Designing a helical minibinder for ZapA

A helix that carries both greasy and charged side chains sets a binder two tasks at once. Leucine, methionine and valine offer surface to bury, while the arginines and glutamates beside them need water or a polar partner. That was the problem posed by a largely helical site on ZapA, a bacterial cell division protein.

The ZapA sequence: MTDGRTVVKVRIGGEEYTLKSDRPADYTQRVAEYVDRALKEVTSSGVIVESHKAAILAALAITDELFQAKAAEEEMARRLRALAAELGRVLPPAKRPQRSSGSIVTLEGQA

The starting binder, a 91-residue helical design: SAEEEAMRKLIKIILGLMELINDIKVHIIRKKGKENPGIGEEAEKEAKRMIKDFEAKKEARRKFVESLSLDALENEAIFLLEEAQKEFAKI

A model of the two together, with the target as the first chain:
């Protein structure tokens, strides 16, 4: 169903684009502003770069930031799981689970 | 004693949790700074300050805990856990 699409005009690299998106207009605007900042950073060195090459460099920079953020979040999850496991080894077994619902969605050491 | 050893392990886990909470807060601040251009420079400054402040306290806190008796270890564990909860609530 294509009903509910939002049309948003954005400016990226000094050019105006009309976008259709399933997302709220303010979200689409924030995405465009992020891309625009990435383009400005690529072109801020004073080196003349054609617009298509600048777009590729901006996409690479954004992708790198995404992968770094994902890696950081995965590392934080690993650290949390390790802490939970260590905590499970320190607590007496007769002590009750840490507010566990019995669901895998709660952070829980082995019970 | 086995009780003292277990309490020291528990405190080590709590200290690891405090570090993780600090890293989560730094991650969130940096993410917000990237998403909001009006606060990007201030967000990065705050992130760096939080990292530096935590690292500066880390060694002193470790040495303080090493000096504690068993009874004091339990009180310190409660204090540190309460501090961790307060810092997490600011997220």
């Amino acid at each position: 169903m294509t009903d509910g699409r939002t049309v948003v005009k954005v400016r990226i690299g000094g050019e105006e684009y009309t976008l259709k998106s399933d997302r709220p207009a303010d979200y689409t605007q924030r995405v465009a502003e992020y891309v625009d900042r990435a383009l400005k950073e690529v072109t801020s060195s004073g080196v003349i770069v054609e617009s298509h090459k600048a777009a590729i460099l901006a996409a690479l920079a954004i992708t790198d930031e995404l992968f770094q953020a994902k890696a950081a979040e995965e590392e934080m999850a690993r650290r949390l799981r390790a802490l939970a496991a260590e905590l499970g080894r320190v607590l007496p077994p007769a002590k009750r689970p840490q507010r566990s619902s019995g669901s895998i969605v709660t952070l829980e050491g082995q019970a | 004693s086995a009780e003292e050893e277990a309490m020291r392990k528990l405190i080590k886990i709590i200290l690891g949790l405090m570090e993780l909470i600090n890293d989560i807060k730094v991650h969130i601040i940096r993410k917000k700074g990237k998403e909001n251009p009006g606060i990007g420079e201030e967000a990065e400054k705050e992130a760096k300050r939080m990292i530096k402040d935590f690292e500066a306290k880390k060694e002193a806190r470790r040495k303080f805990v090493e000096s504690l008796s068993l009874d004091a270890l339990e009180n310190e564990a409660i204090f540190l856990l309460e501090e961790a909860q307060k810092e997490f609530a600011k997220i």

Nothing was assayed: every structure and every effect on binding here was predicted by a model. Each variant was built on the best design so far, called the parent, and compared with it. The first parent was the starting binder, which the model could not place on ZapA with confidence.

1. The model said G16S left binding about where it was. The serine, in the binder's first helix, settled against ZapA's L83, where the glycine-bearing parent had no reliable placement. Serine adds a small side chain and is somewhat more at home in a helix than glycine, but this was not enough to replace the parent.

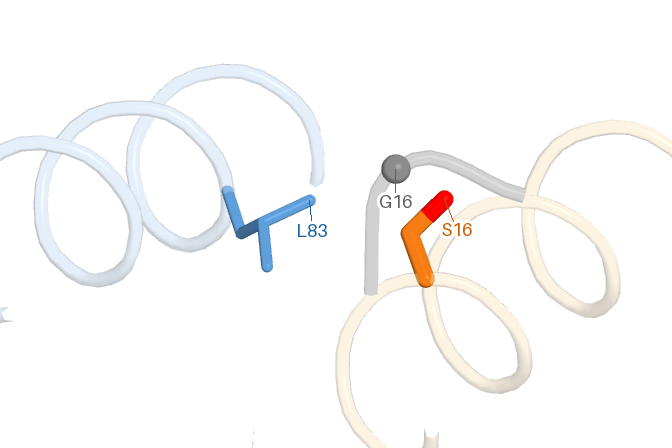
G16S beside ZapA's L83, with the old side chain in gray, the new one in orange and target residues in blue. In every panel, a dashed line is a polar contact in that particular model; some don't hold up in repeat predictions, and the text doesn't count them.

2. I13F was likely a setback for binding. It swapped a branched aliphatic side chain in the first helix for a larger, rigid ring. Neither version docked convincingly, so there were no dependable contacts to explain the decline. The binder kept I13.

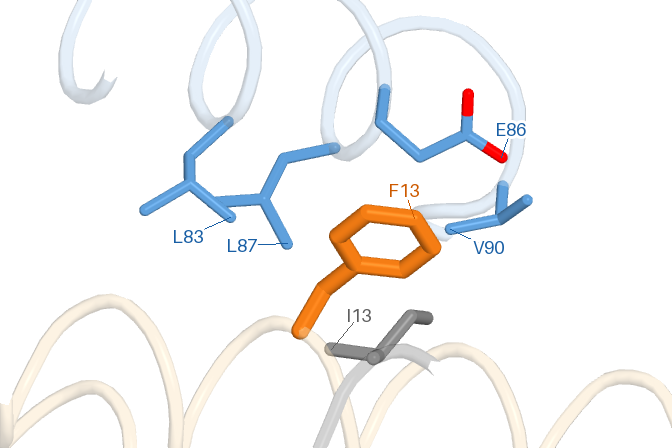
I13F with ZapA's L83, E86, L87 and V90.

3. There was reason to expect that K57G made binding neither stronger nor weaker. Replacing lysine with glycine removed a positive charge from the second helix and may have loosened its backbone. The binder's position on ZapA remained uncertain, and the mutation was not kept.

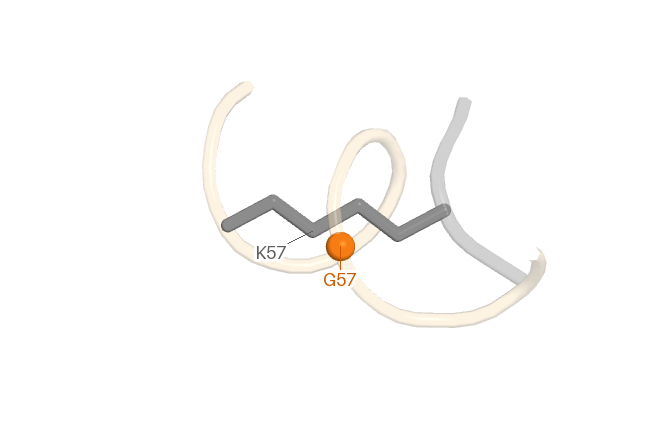
K57G, with no target residue close enough to draw.

4. With L20Y, predicted affinity worsened. Tyrosine brought a broad ring and a hydroxyl to a first-helix position that had held a purely hydrocarbon side chain. It may have been too bulky or too polar, though that is a guess with neither design securely docked. Leucine stayed.

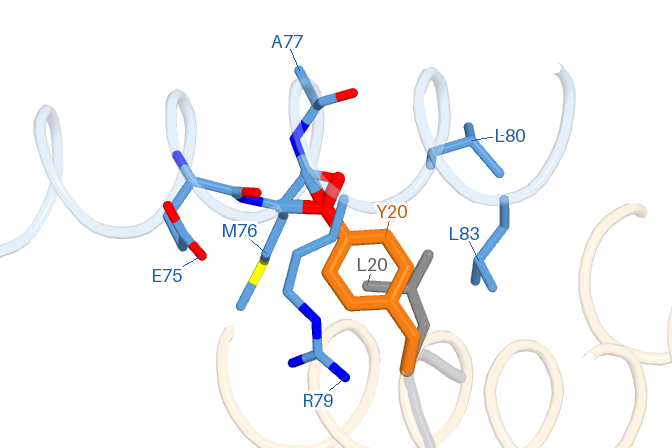
L20Y with ZapA's E75, M76, A77, R79, L80 and L83.

5. The call for G16S+E76Y was that predicted binding went up. The binder now had a defined placement, with its S16 against ZapA's L83, while its Y76, in the third helix, made no consistent contact with the target. Since G16S alone had been neutral, the tyrosine evidently mattered, either by itself or together with the serine. It may have acted through the binder's own fold, as the contacts offered no explanation. This double mutant became the parent.

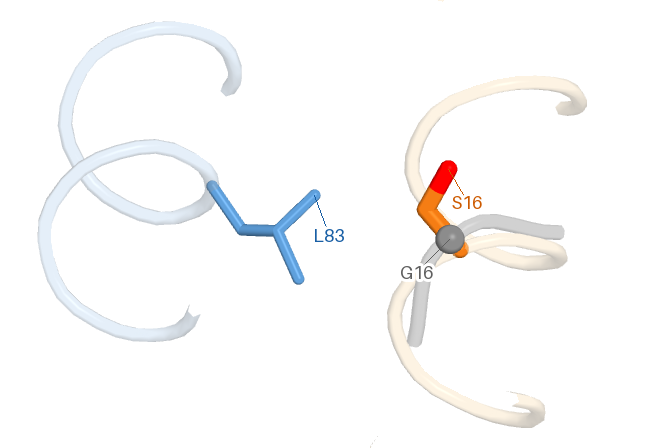
G16S, one mutation of the pair, beside ZapA's L83.

6. According to the model, N75D left the interface intact. This third-helix position had no lasting contact with ZapA as either asparagine or aspartate. The two are nearly the same shape, and the added negative charge found no steady partner on the target. The parent was unchanged.

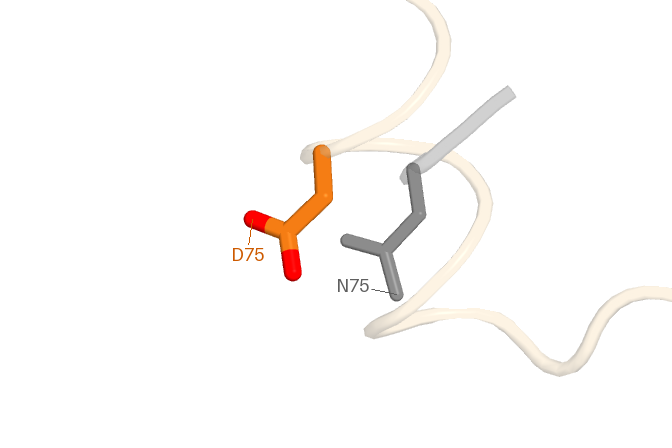
N75D, with no target residue near enough to be shown.

7. E19Q+I24A probably weakened binding, by the model's estimate. In the parent's first helix, E19 had grazed ZapA's R79 and I24 had rested on ZapA's M76. The variant no longer docked reliably. Neutralizing the glutamate could have removed a mild attraction, and trimming the isoleucine could have left a hydrophobic gap, but the two effects could not be separated. Both mutations were dropped.

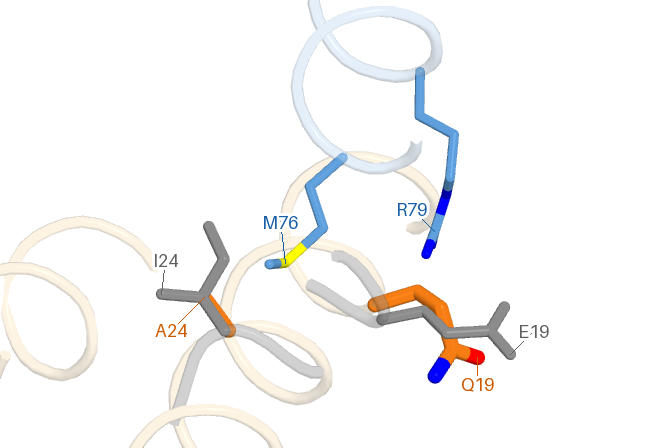
I24A and E19Q with ZapA's M76 and R79.

8. L17M+E35D was expected to make binding weaker. Both first-helix positions had been in only light contact, L17 with ZapA's L83 and E35 with ZapA's R30, Y34 and R37. The substitutions look mild, a more flexible hydrophobe and a shorter acid, yet the model lost confidence in the placement. Neither could be singled out, and the parent stood.

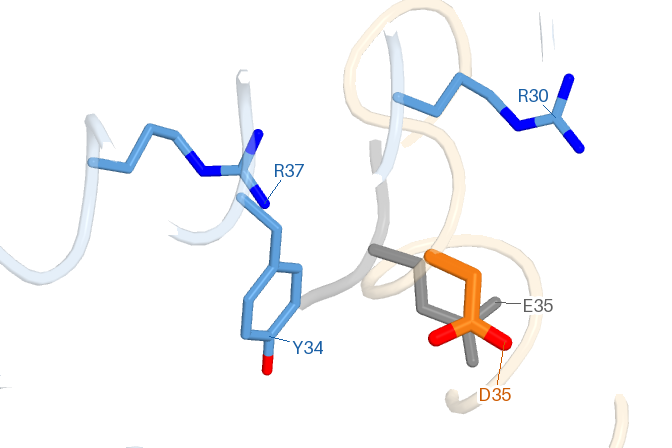
E35D with ZapA's R30, Y34 and R37.

9. With A6K, modelled affinity was maintained. Near the start of the first helix, alanine had only brushed ZapA's V90, and lysine did the same, although the binder shifted on the target. A long, charged side chain can often reach into water from the edge of an interface, which may be why it was tolerated. It was not adopted.

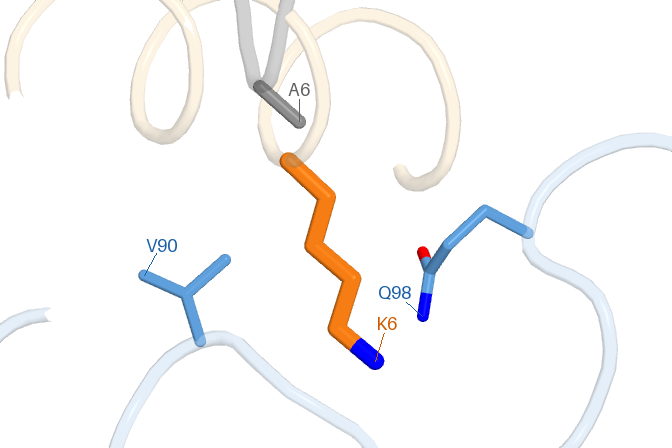
A6K with ZapA's V90 and Q98.

10. For E35F, the prediction was that binding rose sharply. At the end of the first helix, the glutamate had skimmed ZapA's R30, Y34 and R37, whereas the phenylalanine packed against ZapA's Y27 and R30. An acid might seem the natural partner for arginines, but a ring can lie against both a tyrosine and an arginine's long, flat-tipped side chain. The third helix gained contacts too: the binder's D71 formed a salt bridge with ZapA's K95, and its E74 packed against ZapA's L91 and P92. This suggested that the ring helped seat the whole binder. The variant became the new parent.

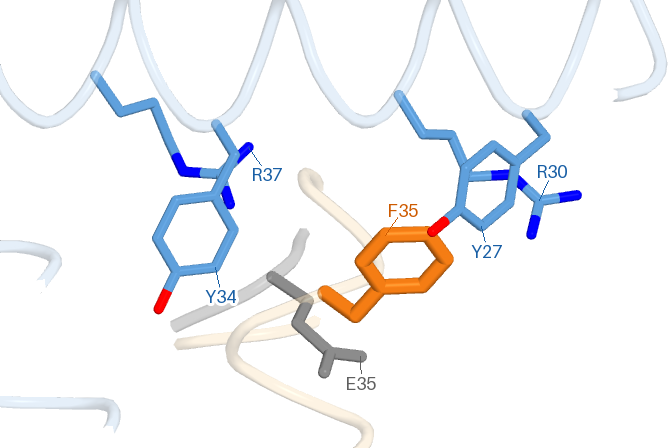
E35F with ZapA's Y27, R30, Y34 and R37.

11. The model said F35E+Q85K greatly weakened the interface. Restoring glutamate traded the ring's packing on ZapA's Y27 and R30 for the earlier glancing contacts with R30, Y34 and R37. The binder's D71 salt bridge to ZapA's K95 disappeared, as did its E74 packing on ZapA's L91 and P92. In the third helix, Q85 had lain against ZapA's L80, and lysine failed to hold that contact. The reversal mirrored the previous variant, so losing the ring probably explained much of the drop, though Q85K may have added to it. The parent was retained.

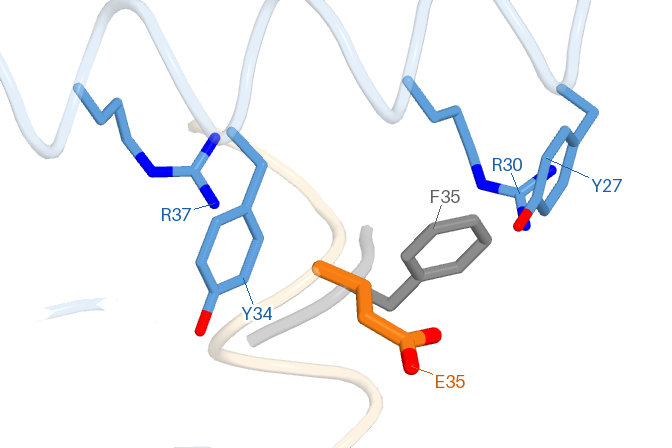
F35E with ZapA's Y27, R30, Y34 and R37.

12. A77G was likely a wash for binding. The alanine, in the binder's third helix, had packed against ZapA's L87, and glycine kept only a faint contact. That methyl group apparently contributed little, perhaps because the binder's L81 also covered the same leucine in the parent. With nothing gained, alanine stayed.

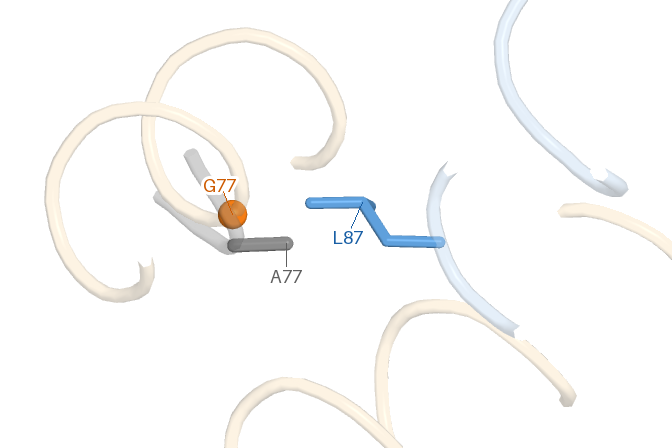
A77G beside ZapA's L87.

13. There was reason to expect that H27P+N75K made binding much weaker. The binder's H27 had nestled against ZapA's A69, E73 and M76 and hydrogen-bonded to E73. Its N75, which had lacked a partner in an earlier parent, now hydrogen-bonded to ZapA's K95. The variant had no trustworthy placement. Proline cannot donate a backbone hydrogen bond and could have kinked the first helix, while the new lysine could have repelled K95. Either or both may have been responsible, and neither was kept.

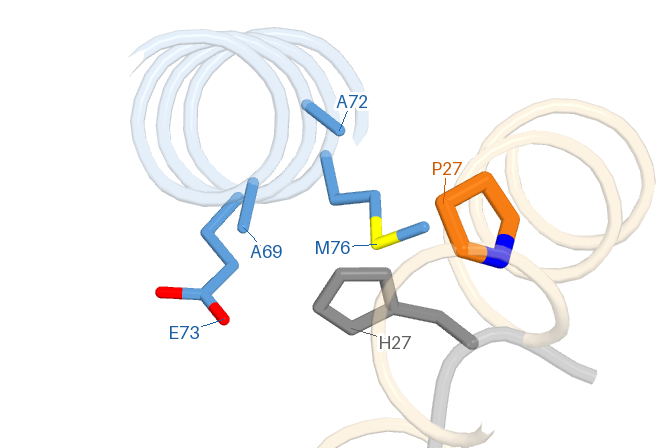
H27P, with the variant laid onto the earlier design's pose, beside ZapA's A69, A72, E73 and M76.

14. With S16I, predicted affinity held steady. Serine and isoleucine both packed against ZapA's L83 from the first helix. A larger hydrophobe might be expected to suit a leucine better, but the position seemed to have room for either side chain without rewarding the extra carbon. Serine remained.

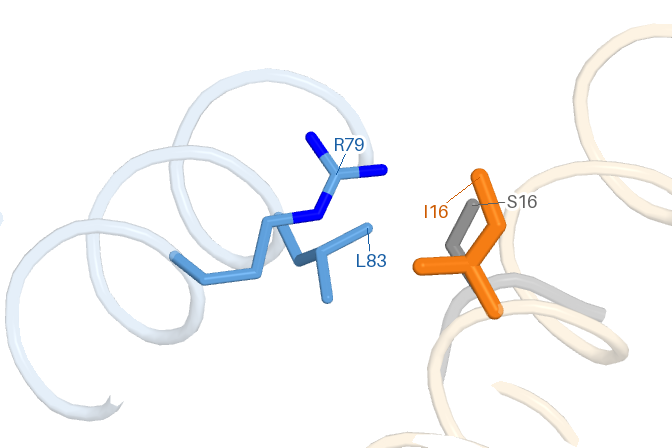
S16I with ZapA's R79 and L83.

15. The call for E74A was that computed binding stayed flat. The third-helix glutamate had packed against ZapA's L91, P92 and K95 and formed a salt bridge with that lysine. Alanine just reached L91, and the binder's D71 also lost its bridge to K95. Exposed charge pairs often gain little over their interactions with water, which could explain how so much contact went at no clear cost. The parent was left as it was.

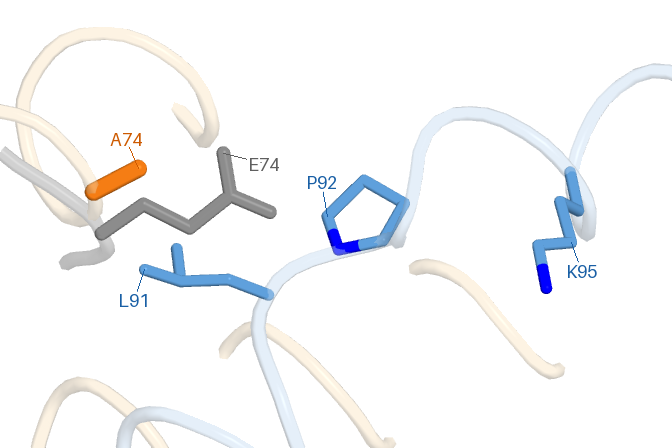
E74A with ZapA's L91, P92 and K95.

16. D23T+F35W was likely a major setback for binding. In the parent's first helix, D23 had formed a salt bridge with ZapA's R79, and F35 had packed against ZapA's Y27 and R30. The model could no longer dock the variant with confidence. Threonine removed the charge and is a modest helix former, while tryptophan may have been too large for the phenylalanine's niche. Neither was tested alone, and both were discarded.

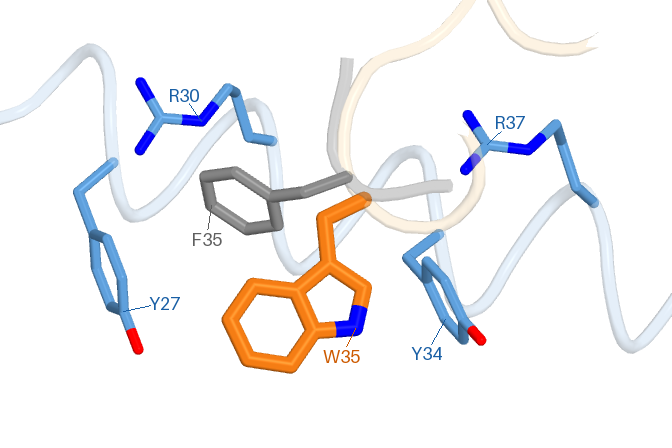
F35W with ZapA's Y27, R30, Y34 and R37.

The best design overall was variant 10, carrying G16S+E35F+E76Y. It was predicted to bind far better than the starting design, with a confidently modelled interface.

Its sequence: SAEEEAMRKLIKIILSLMELINDIKVHIIRKKGKFNPGIGEEAEKEAKRMIKDFEAKKEARRKFVESLSLDALENYAIFLLEEAQKEFAKI

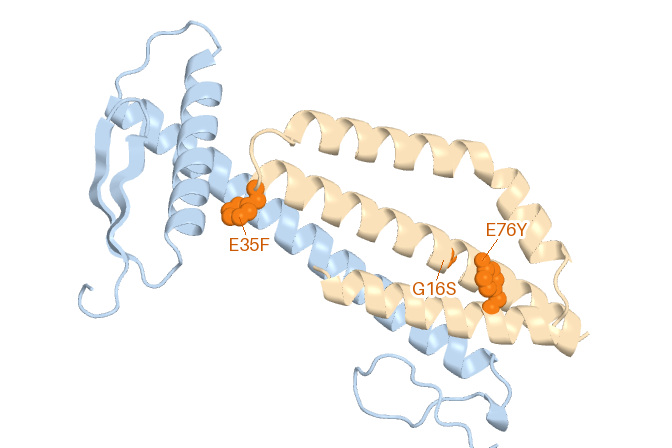
The whole final complex, with ZapA in pale blue, the binder in pale orange and the side chains that differ from the start as orange spheres.

For this target, the predictions favored two binder helices covering a long hydrophobic strip. From the first helix, L10, I13, L17, L20 and I24 met ZapA's surface from V90 to M76. From the third, I78, L81 and F88 covered ZapA's L91, L87, A84, L80, A77 and M76. The clearest single preference was for phenylalanine over glutamate at binder position 35, against ZapA's Y27 and R30. Serine at binder position 16 with tyrosine at 76 also helped as a pair, for reasons the contacts left open.

Polar partners lined that strip in the model: the binder's D23 paired with ZapA's R79, its H27 and K31 with ZapA's E73, and its K34 with ZapA's E65. Their individual worth was not established, and the salt bridges to ZapA's K95 appeared dispensable. Binder positions 6, 16, 57, 74, 75 and 77 each tolerated a substitution in the parent where it was tried.

The predictions argued against returning an acid to binder position 35, and against larger aromatics at 13 and 20, though those two were tried only before the binder docked reliably. Proline at 27, alanine at 24, threonine at 23 and tryptophan at 35 deserve caution too, although each fared poorly only as half of a pair. What the model favored was an unbroken first helix with aliphatic side chains along the strip, charge-matched neighbors and a phenylalanine at its end.